The target was an immunity protein 35 domain-containing protein from Hymenobacter: MIYLLTVEEAIRLAREWVRHHSSSLTGELMLIEEETVTRPYSWFFYYNSKQFLATQDFDYALAGNAPILVDKRGHVHVTGTAHASEHYVAEFDAQYQRGDLLS

The starting binder was a nanobody of 124 residues: QVQLVESGGGLVQAGGSLRLSCAASERTFRNYYMGWFRQAPGKEREFVAAISWGGKTIDYADSVKGRFTISRDNNKNTISLQMNSLKPEDTAVYYCAAIKVSPRARYGYTIGHWGQGTQVTVSS

Modelled complex:
């Protein structure tokens, strides 16, 4: 029997991830929780700098902020930067359907 | 239009350093972030580092944090990547990119222009 995370648990993991990755170079990072994409066995979380979200000043916007994925077992993955986020959503779903993501 | 020309690649032994440069020659890139991506054989192109116009935001891939430093000289329309403590895993073609940042959070960014690439090879 495998325990599956709730969305609240996934949000806590994602918040901790962005807090850990905040720095003087990026500034404080913040989830954009209203943009979260829910999939059957994962969530994709988007983030940017708090300053950008507050001011819309592009000098504070991140450029390498690939969405993070939390799977229903609690593994946190950074997606990729080579493609749009929708590509990585589809790639994860396909890997899960094939059974490739049971590790 | 923006044309991007990378330089500074080469062969270096593990533990060594290289400095890459990228010049933008034809227009200001005030509205673009500048950054570096790399592509190793058989892998997808991956983000390395980016710096905003005003320098207020600098972002690095986890794999290069503490070893690579990006800098920008807006007067010369150049960016540089100082690569220290190089490892064989850093072997790749390195591309300079002009990055147009999306105001919508879901997209993160959009690449506007790529350079031709410069080869970095790190021997053991």
């Amino acid at each position: 029997m495998i325990y599956l995370l709730t969305v609240e648990e996934a949000i806590r993991l994602a918040r901790e991830w962005v807090r850990h990755h905040s720095s003087s170079l990026t500034g404080e990072l913040m989830l954009i929780e209203e943009e979260t994409v829910t999939r059957p066995y994962s969530w994709f979380f988007y983030y940017n700098s708090k300053q950008f979200l507050a001011t819309q000043d592009f000098d504070y916007a991140l450029a390498g902020n690939a969405p993070i994925l939390v799977d229903k077992r609690g593994h946190v993955h950074v997606t990729g930067t080579a493609h749009a986020s929708e590509h990585y959503v589809a790639e994860f779903d396909a890997q899960y359907q094939r059974g490739d993501l049971l590790s | 239009q923006v044309q991007l020309v990378e330089s500074g690649g080469g062969l270096v032994q593990a533990g060594g350093s290289l400095r890459l440069s990228c010049a933008a020659s034809e227009r200001t890139f005030r509205n673009y972030y500048m950054g570096w991506f790399r592509q190793a054989p058989g892998k997808e192109r991956e983000f390395v580092a980016a710096i905003s116009w005003g320098g207020k935001t600098i972002d690095y891939a986890d794999s290069v944090k503490g070893r690579f430093t990006i800098s920008r000289d807006n007067n010369k329309n150049t960016i540089s990547l100082q690569m220290n403590s190089l490892k064989p895993e850093d072997t790749a073609v390195y591309y300079c990119a002009a990055i147009k940042v999306s105001p919508r959070a879901r997209y993160g960014y959009t690449i506007g222009h790529w350079g031709q690439g410069t080869q970095v090879t790190v021997s053991s």

The site centred on the target segment from F58 to G64, flanked by L25, E35 and T81. All three nanobody CDRs and part of the framework contacted this surface. Residues are numbered sequentially along each chain, not by an antibody scheme. All structures and binding effects were computed rather than measured. Each variant was compared with the template, the best design so far, and replacements always refer to the binder.

The first variant carried A105->V in CDR3, where alanine rested against target I32. Our model suggested that the replacement left recognition of the target about the same, and the template was kept. The variant could not be placed reliably, so the valine's contacts were unknown.

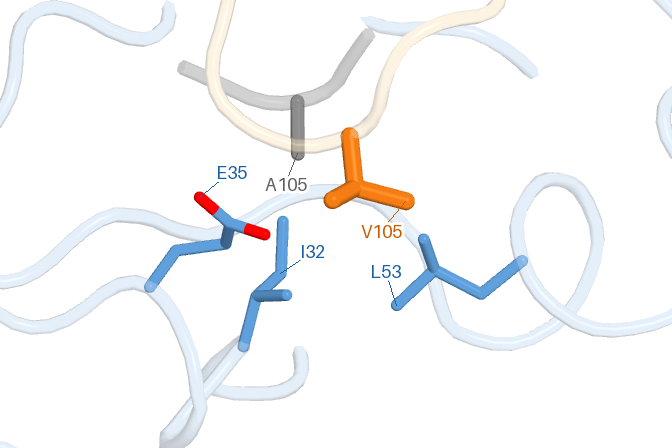
A105->V near target I32, E35 and L53, with the old side chain in gray, the new one in orange and target residues in blue. Throughout, dashed lines are the polar contacts of just the one model drawn; only those that persist from model to model count as bonds in the text.

In T57->R/R106->N, the CDR2 threonine had hydrogen-bonded to the backbone of target D59 and touched target Y60 and L62, while the CDR3 arginine had formed a salt bridge with target E35 and touched Y46. Introducing the pair lowered predicted affinity. No dependable pose emerged; losing the salt bridge or crowding position 57 could each have contributed.

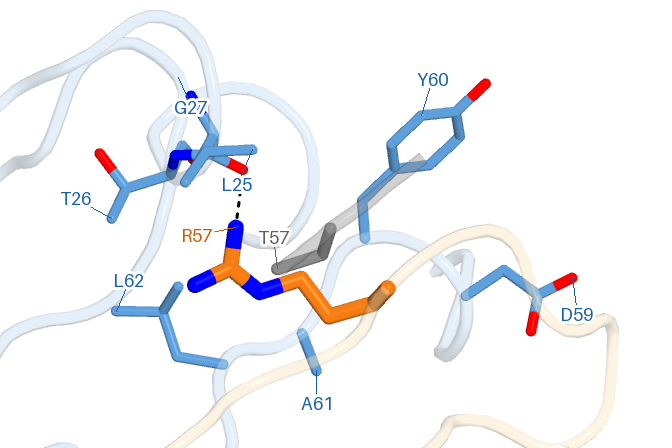
T57->R among target L25, T26, G27 and D59 to L62.

S52->I/G54->Y altered two CDR2 residues that hydrogen-bonded to target D59, the glycine through its backbone. The binder bearing both was predicted to underperform the template. Its placement was uncertain, but bulky side chains may have obstructed the turn that cradled this aspartate.

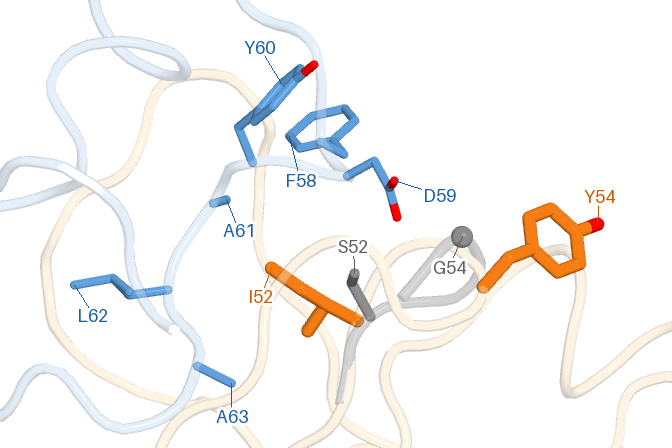
S52->I/G54->Y laid onto the template's pose, with target F58 to A63.

P103->T replaced a CDR3 proline lying against target F58. Taken on its own, it appeared binding-neutral in the model and was not retained. Threonine reached target F52 and Q56 as well as F58, and binder Y109 gained a hydrogen bond to target T81, but the added contacts brought no clear advantage.

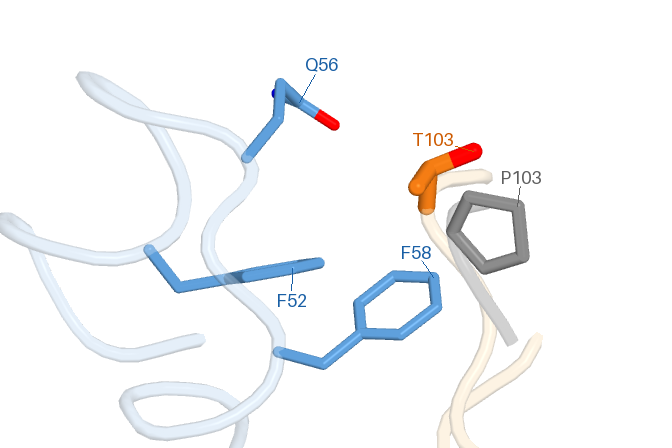
P103->T beside target F52, Q56 and F58.

K56->R/T57->I changed a CDR2 lysine lying along target D59 and Y60, and the threonine bonded to the backbone of that aspartate. Our model suggested that the pair hindered recognition. Without a trustworthy pose, the cost could not be assigned to either replacement.

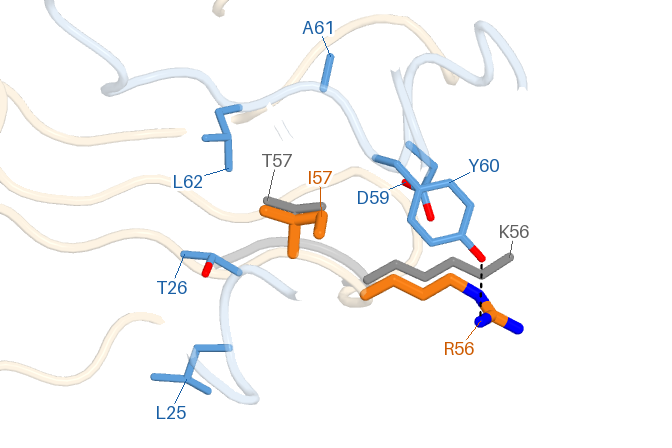
K56->R/T57->I with target L25, T26 and D59 to L62.

In D59->G/S102->N, the binder's CDR2 aspartate had hydrogen-bonded to the backbone of target G64, whereas the CDR3 serine only grazed target F52 and F58. Introducing both reduced computed affinity. The new contacts were unresolved, although glycine would forfeit any side-chain bond and might loosen CDR2.

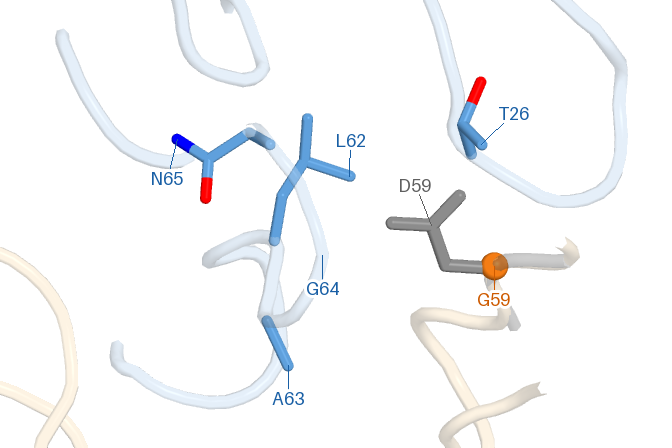
D59->G laid onto the template's pose, with target T26 and L62 to N65.

Y33->D replaced a CDR1 tyrosine that lay against target F58, A61 and A63 and hydrogen-bonded to the target backbone at F58, D59 and A61. The resulting binder underperformed the template in the prediction. No pose was secure, but a negative charge would plausibly be unwelcome near backbone carbonyls and target D59.

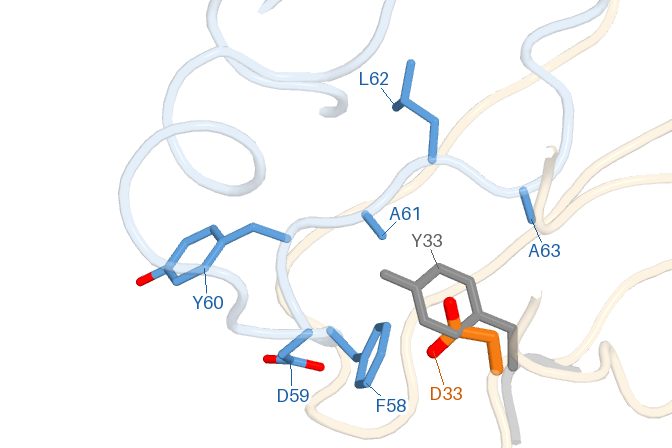
Y33->D laid onto the template's pose, with target F58 to A63.

A50->G/S52->E changed a CDR2 alanine in marginal contact with target A63 and the serine bonded to target D59. Taken together, the replacements appeared to disfavor modelled binding. The geometry remained uncertain; glutamate may have been too long for the space and repelled by the aspartate.

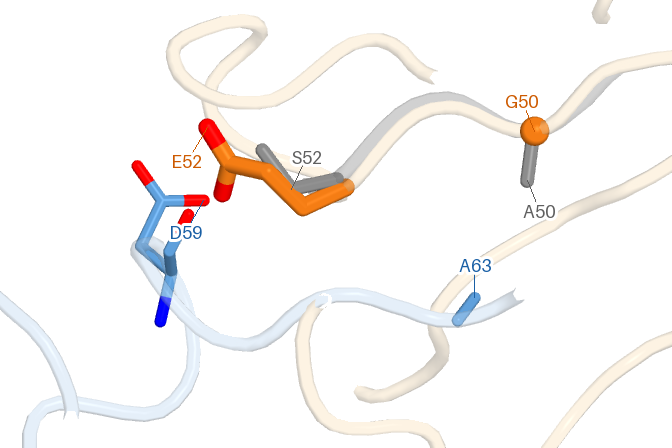
A50->G/S52->E laid onto the template's pose, with target D59 and A63.

S52->R put a positive charge in place of the same serine, next to target D59. Our model suggested that it impaired recognition. No reliable complex was obtained, but the failure of a complementary charge implied that small size mattered more here.

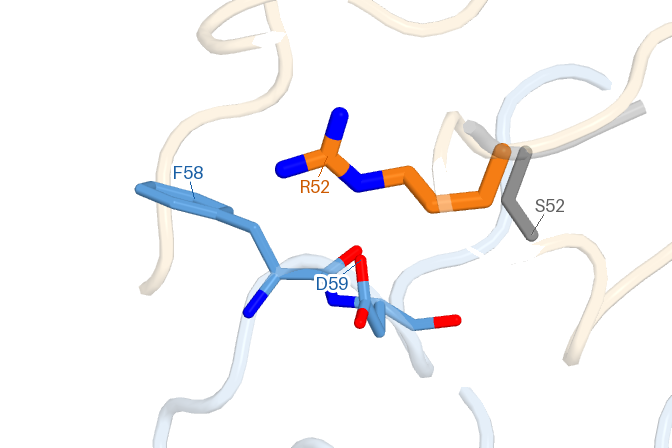
S52->R beside target F58 and D59.

D59->L/Y109->L replaced the binder aspartate bonded to target G64 and a CDR3 tyrosine that covered target A63, G64 and T81 and bonded to the T81 backbone. Introducing the leucines lowered expected affinity. Their contacts could not be established, but neither side chain can form a hydrogen bond, which may explain the decline.

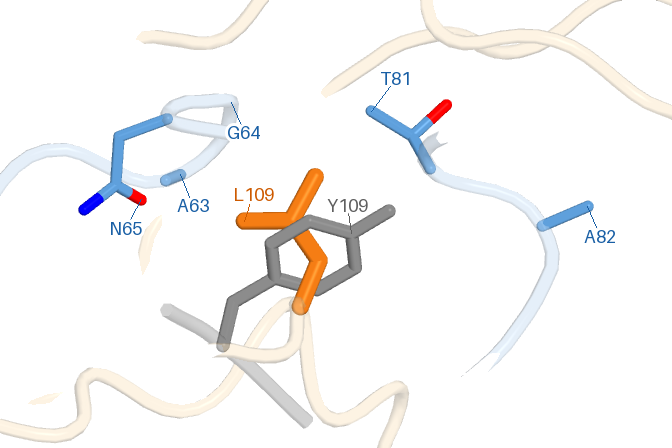
Y109->L laid onto the template's pose, with target A63, G64, N65, T81 and A82.

Y33->W/S52->Y enlarged two residues that both hydrogen-bonded to the backbone of target D59. The binder bearing them was predicted to fare worse than the template. Its pose was unresolved, and crowding by two larger rings was one possible cause.

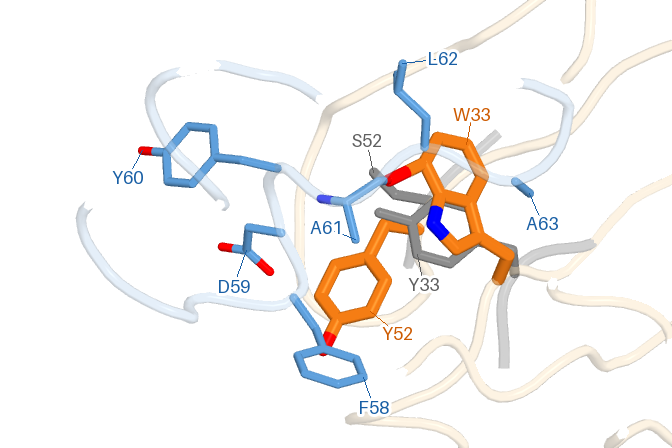
Y33->W/S52->Y against target F58 to A63.

A105->S added a hydroxyl to the alanine touching target I32. On its own, it appeared neutral for predicted binding and was set aside. As with valine, no firm pose emerged, and the two results suggested that this position tolerated modest changes.

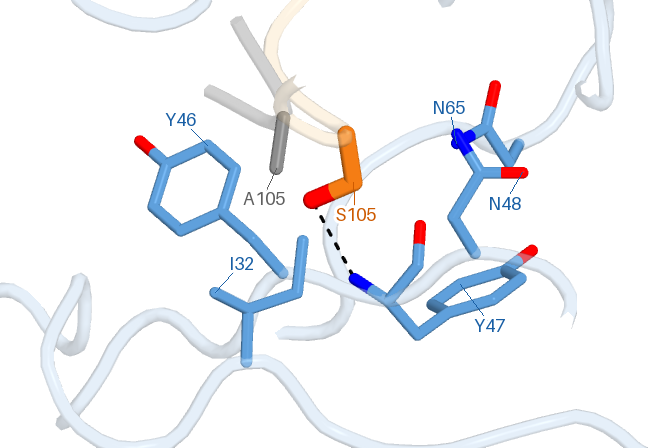
A105->S near target I32, Y46, Y47, N48 and N65.

Y33->T removed the CDR1 ring that lay across target F58, A61 and A63 and bonded to the nearby backbone. Our model suggested that this greatly enhanced recognition, and the variant became the template. Threonine only brushed target F58 and A63, and binder W53 lost its backbone bond to target D59, so the contacts did not explain the gain. A small, neutral residue may have relieved crowding without the charge penalty of aspartate.

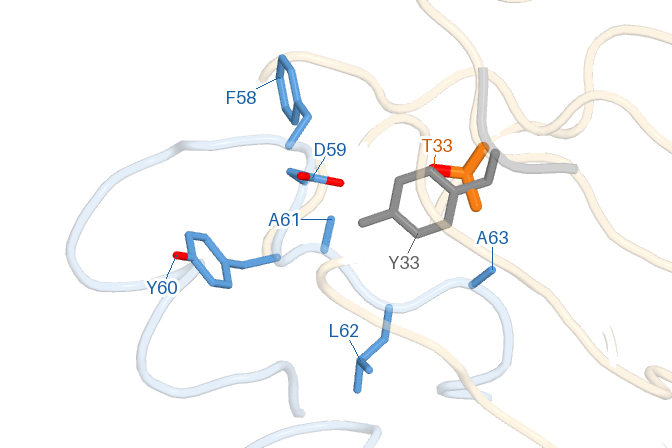
Y33->T facing target F58 to A63.

On this template, S52->R/P103->K replaced the serine bonded to target D59 and a proline that now just reached target Q56 and F58. Introducing the pair sharply lowered predicted affinity. Arginine touched target F58 and D59 and bonded to the F58 backbone, but lost serine's hydrogen bonds to D59; lysine lay against F58. A salt bridge from binder R106 to target E35 and a bond from binder Y109 to target T81 returned without compensating. The earlier result for S52->R alone made it the likelier cause.

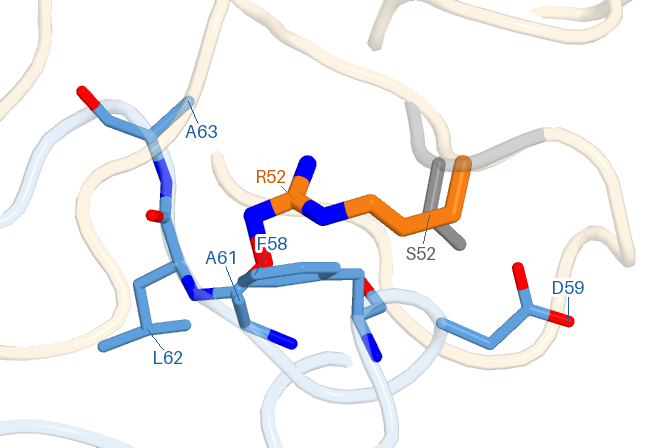
S52->R with target F58, D59, A61, L62 and A63.

G55->Q/D59->E changed a CDR2 glycine at the fringe of target D59 and the binder aspartate, which touched target T26 and bonded to the G64 backbone. The binder bearing both outperformed the template in the model and succeeded it. Glutamine remained peripheral, while glutamate lay against target L62 and A63 and bonded to the backbones of A63 and G64. Its longer reach probably suited this loop, although neither replacement was tested alone.

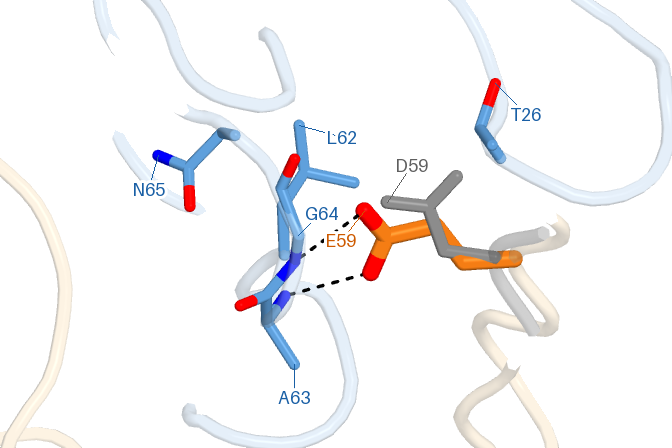
D59->E beside target T26 and L62 to N65.

In T57->L/S102->G, the threonine had touched target Y60 and bonded to the target backbone at D59 and Y60, while the serine scarcely met target F58. Taken together, the replacements appeared to favor computed binding, and both were carried forward. Leucine traded those bonds for packing against target T26, Y60 and L62, and glycine skimmed target F52 and F58. Binder R104 gained a salt bridge to target E35, while binder S52 lost a bond to target D59 and binder E59 its packing against target A63. Better nonpolar contact or a more flexible CDR3 could have been responsible. Hydrophobicity at position 57 was no guarantee, given the earlier isoleucine variant.

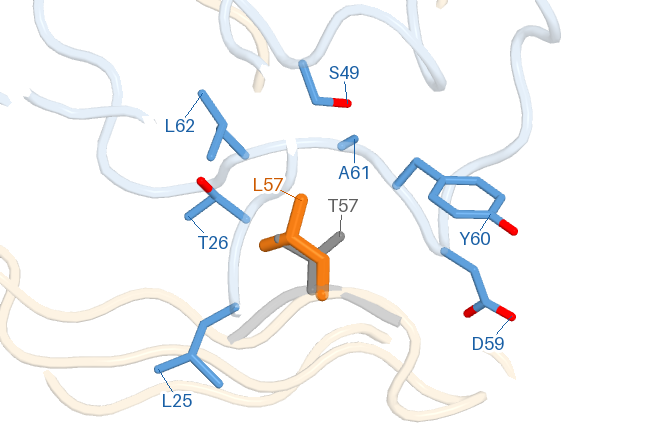
T57->L among target L25, T26, S49 and D59 to L62.

K56->S/A105->K replaced the lysine lying along target D59 and Y60 and an alanine now at the edge of target Y46, Y47 and N48. Our model suggested that recognition was essentially unaffected, and the template stayed. Serine kept both neighbours and hydrogen-bonded to target D59, while the new lysine only grazed target I32, F52 and Q56. Binder S52 regained its bond to target D59 and binder V101 lost its packing against target A61, so gains and losses may have cancelled.

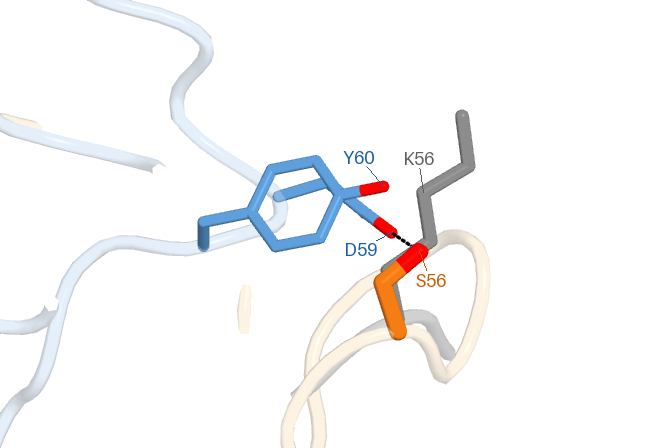
K56->S beside target D59 and Y60.

The best design carried Y33->T/G55->Q/T57->L/D59->E/S102->G and was predicted to be far better than the starting binder, with a confidently modelled interface: QVQLVESGGGLVQAGGSLRLSCAASERTFRNYTMGWFRQAPGKEREFVAAISWGQKLIEYADSVKGRFTISRDNNKNTISLQMNSLKPEDTAVYYCAAIKVGPRARYGYTIGHWGQGTQVTVSS

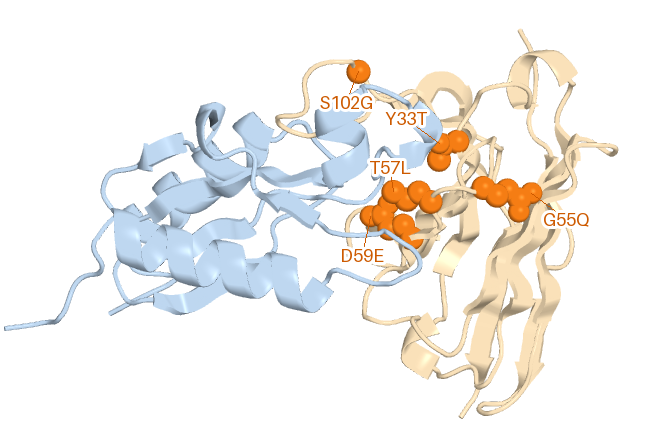
The final complex, with the target in pale blue, the binder in pale orange and side chains differing from the start as orange spheres.

Overall, the predictions favored a binder that held target D59 in a compact CDR2 turn, using S52 and the backbones of W53 and G54. The clearest single gain came from a small, neutral threonine at binder position 33. Glutamate at 59, reaching the target backbone at A63 and G64, and leucine at 57, against target T26, Y60 and L62, were also favored, though each only alongside a second replacement. Around this core, binder F47, I99 and Y109 supplied aromatic or aliphatic cover for target A63, binder I58 and Y60 met target L25, and binder R104 and R106 paired with target E35. Modest changes at binder positions 103 and 105 mattered little. The predictions argued against bulky or charged residues at 52 and aspartate at 33 and, less directly, against removing the polar groups at 59, 106 and 109.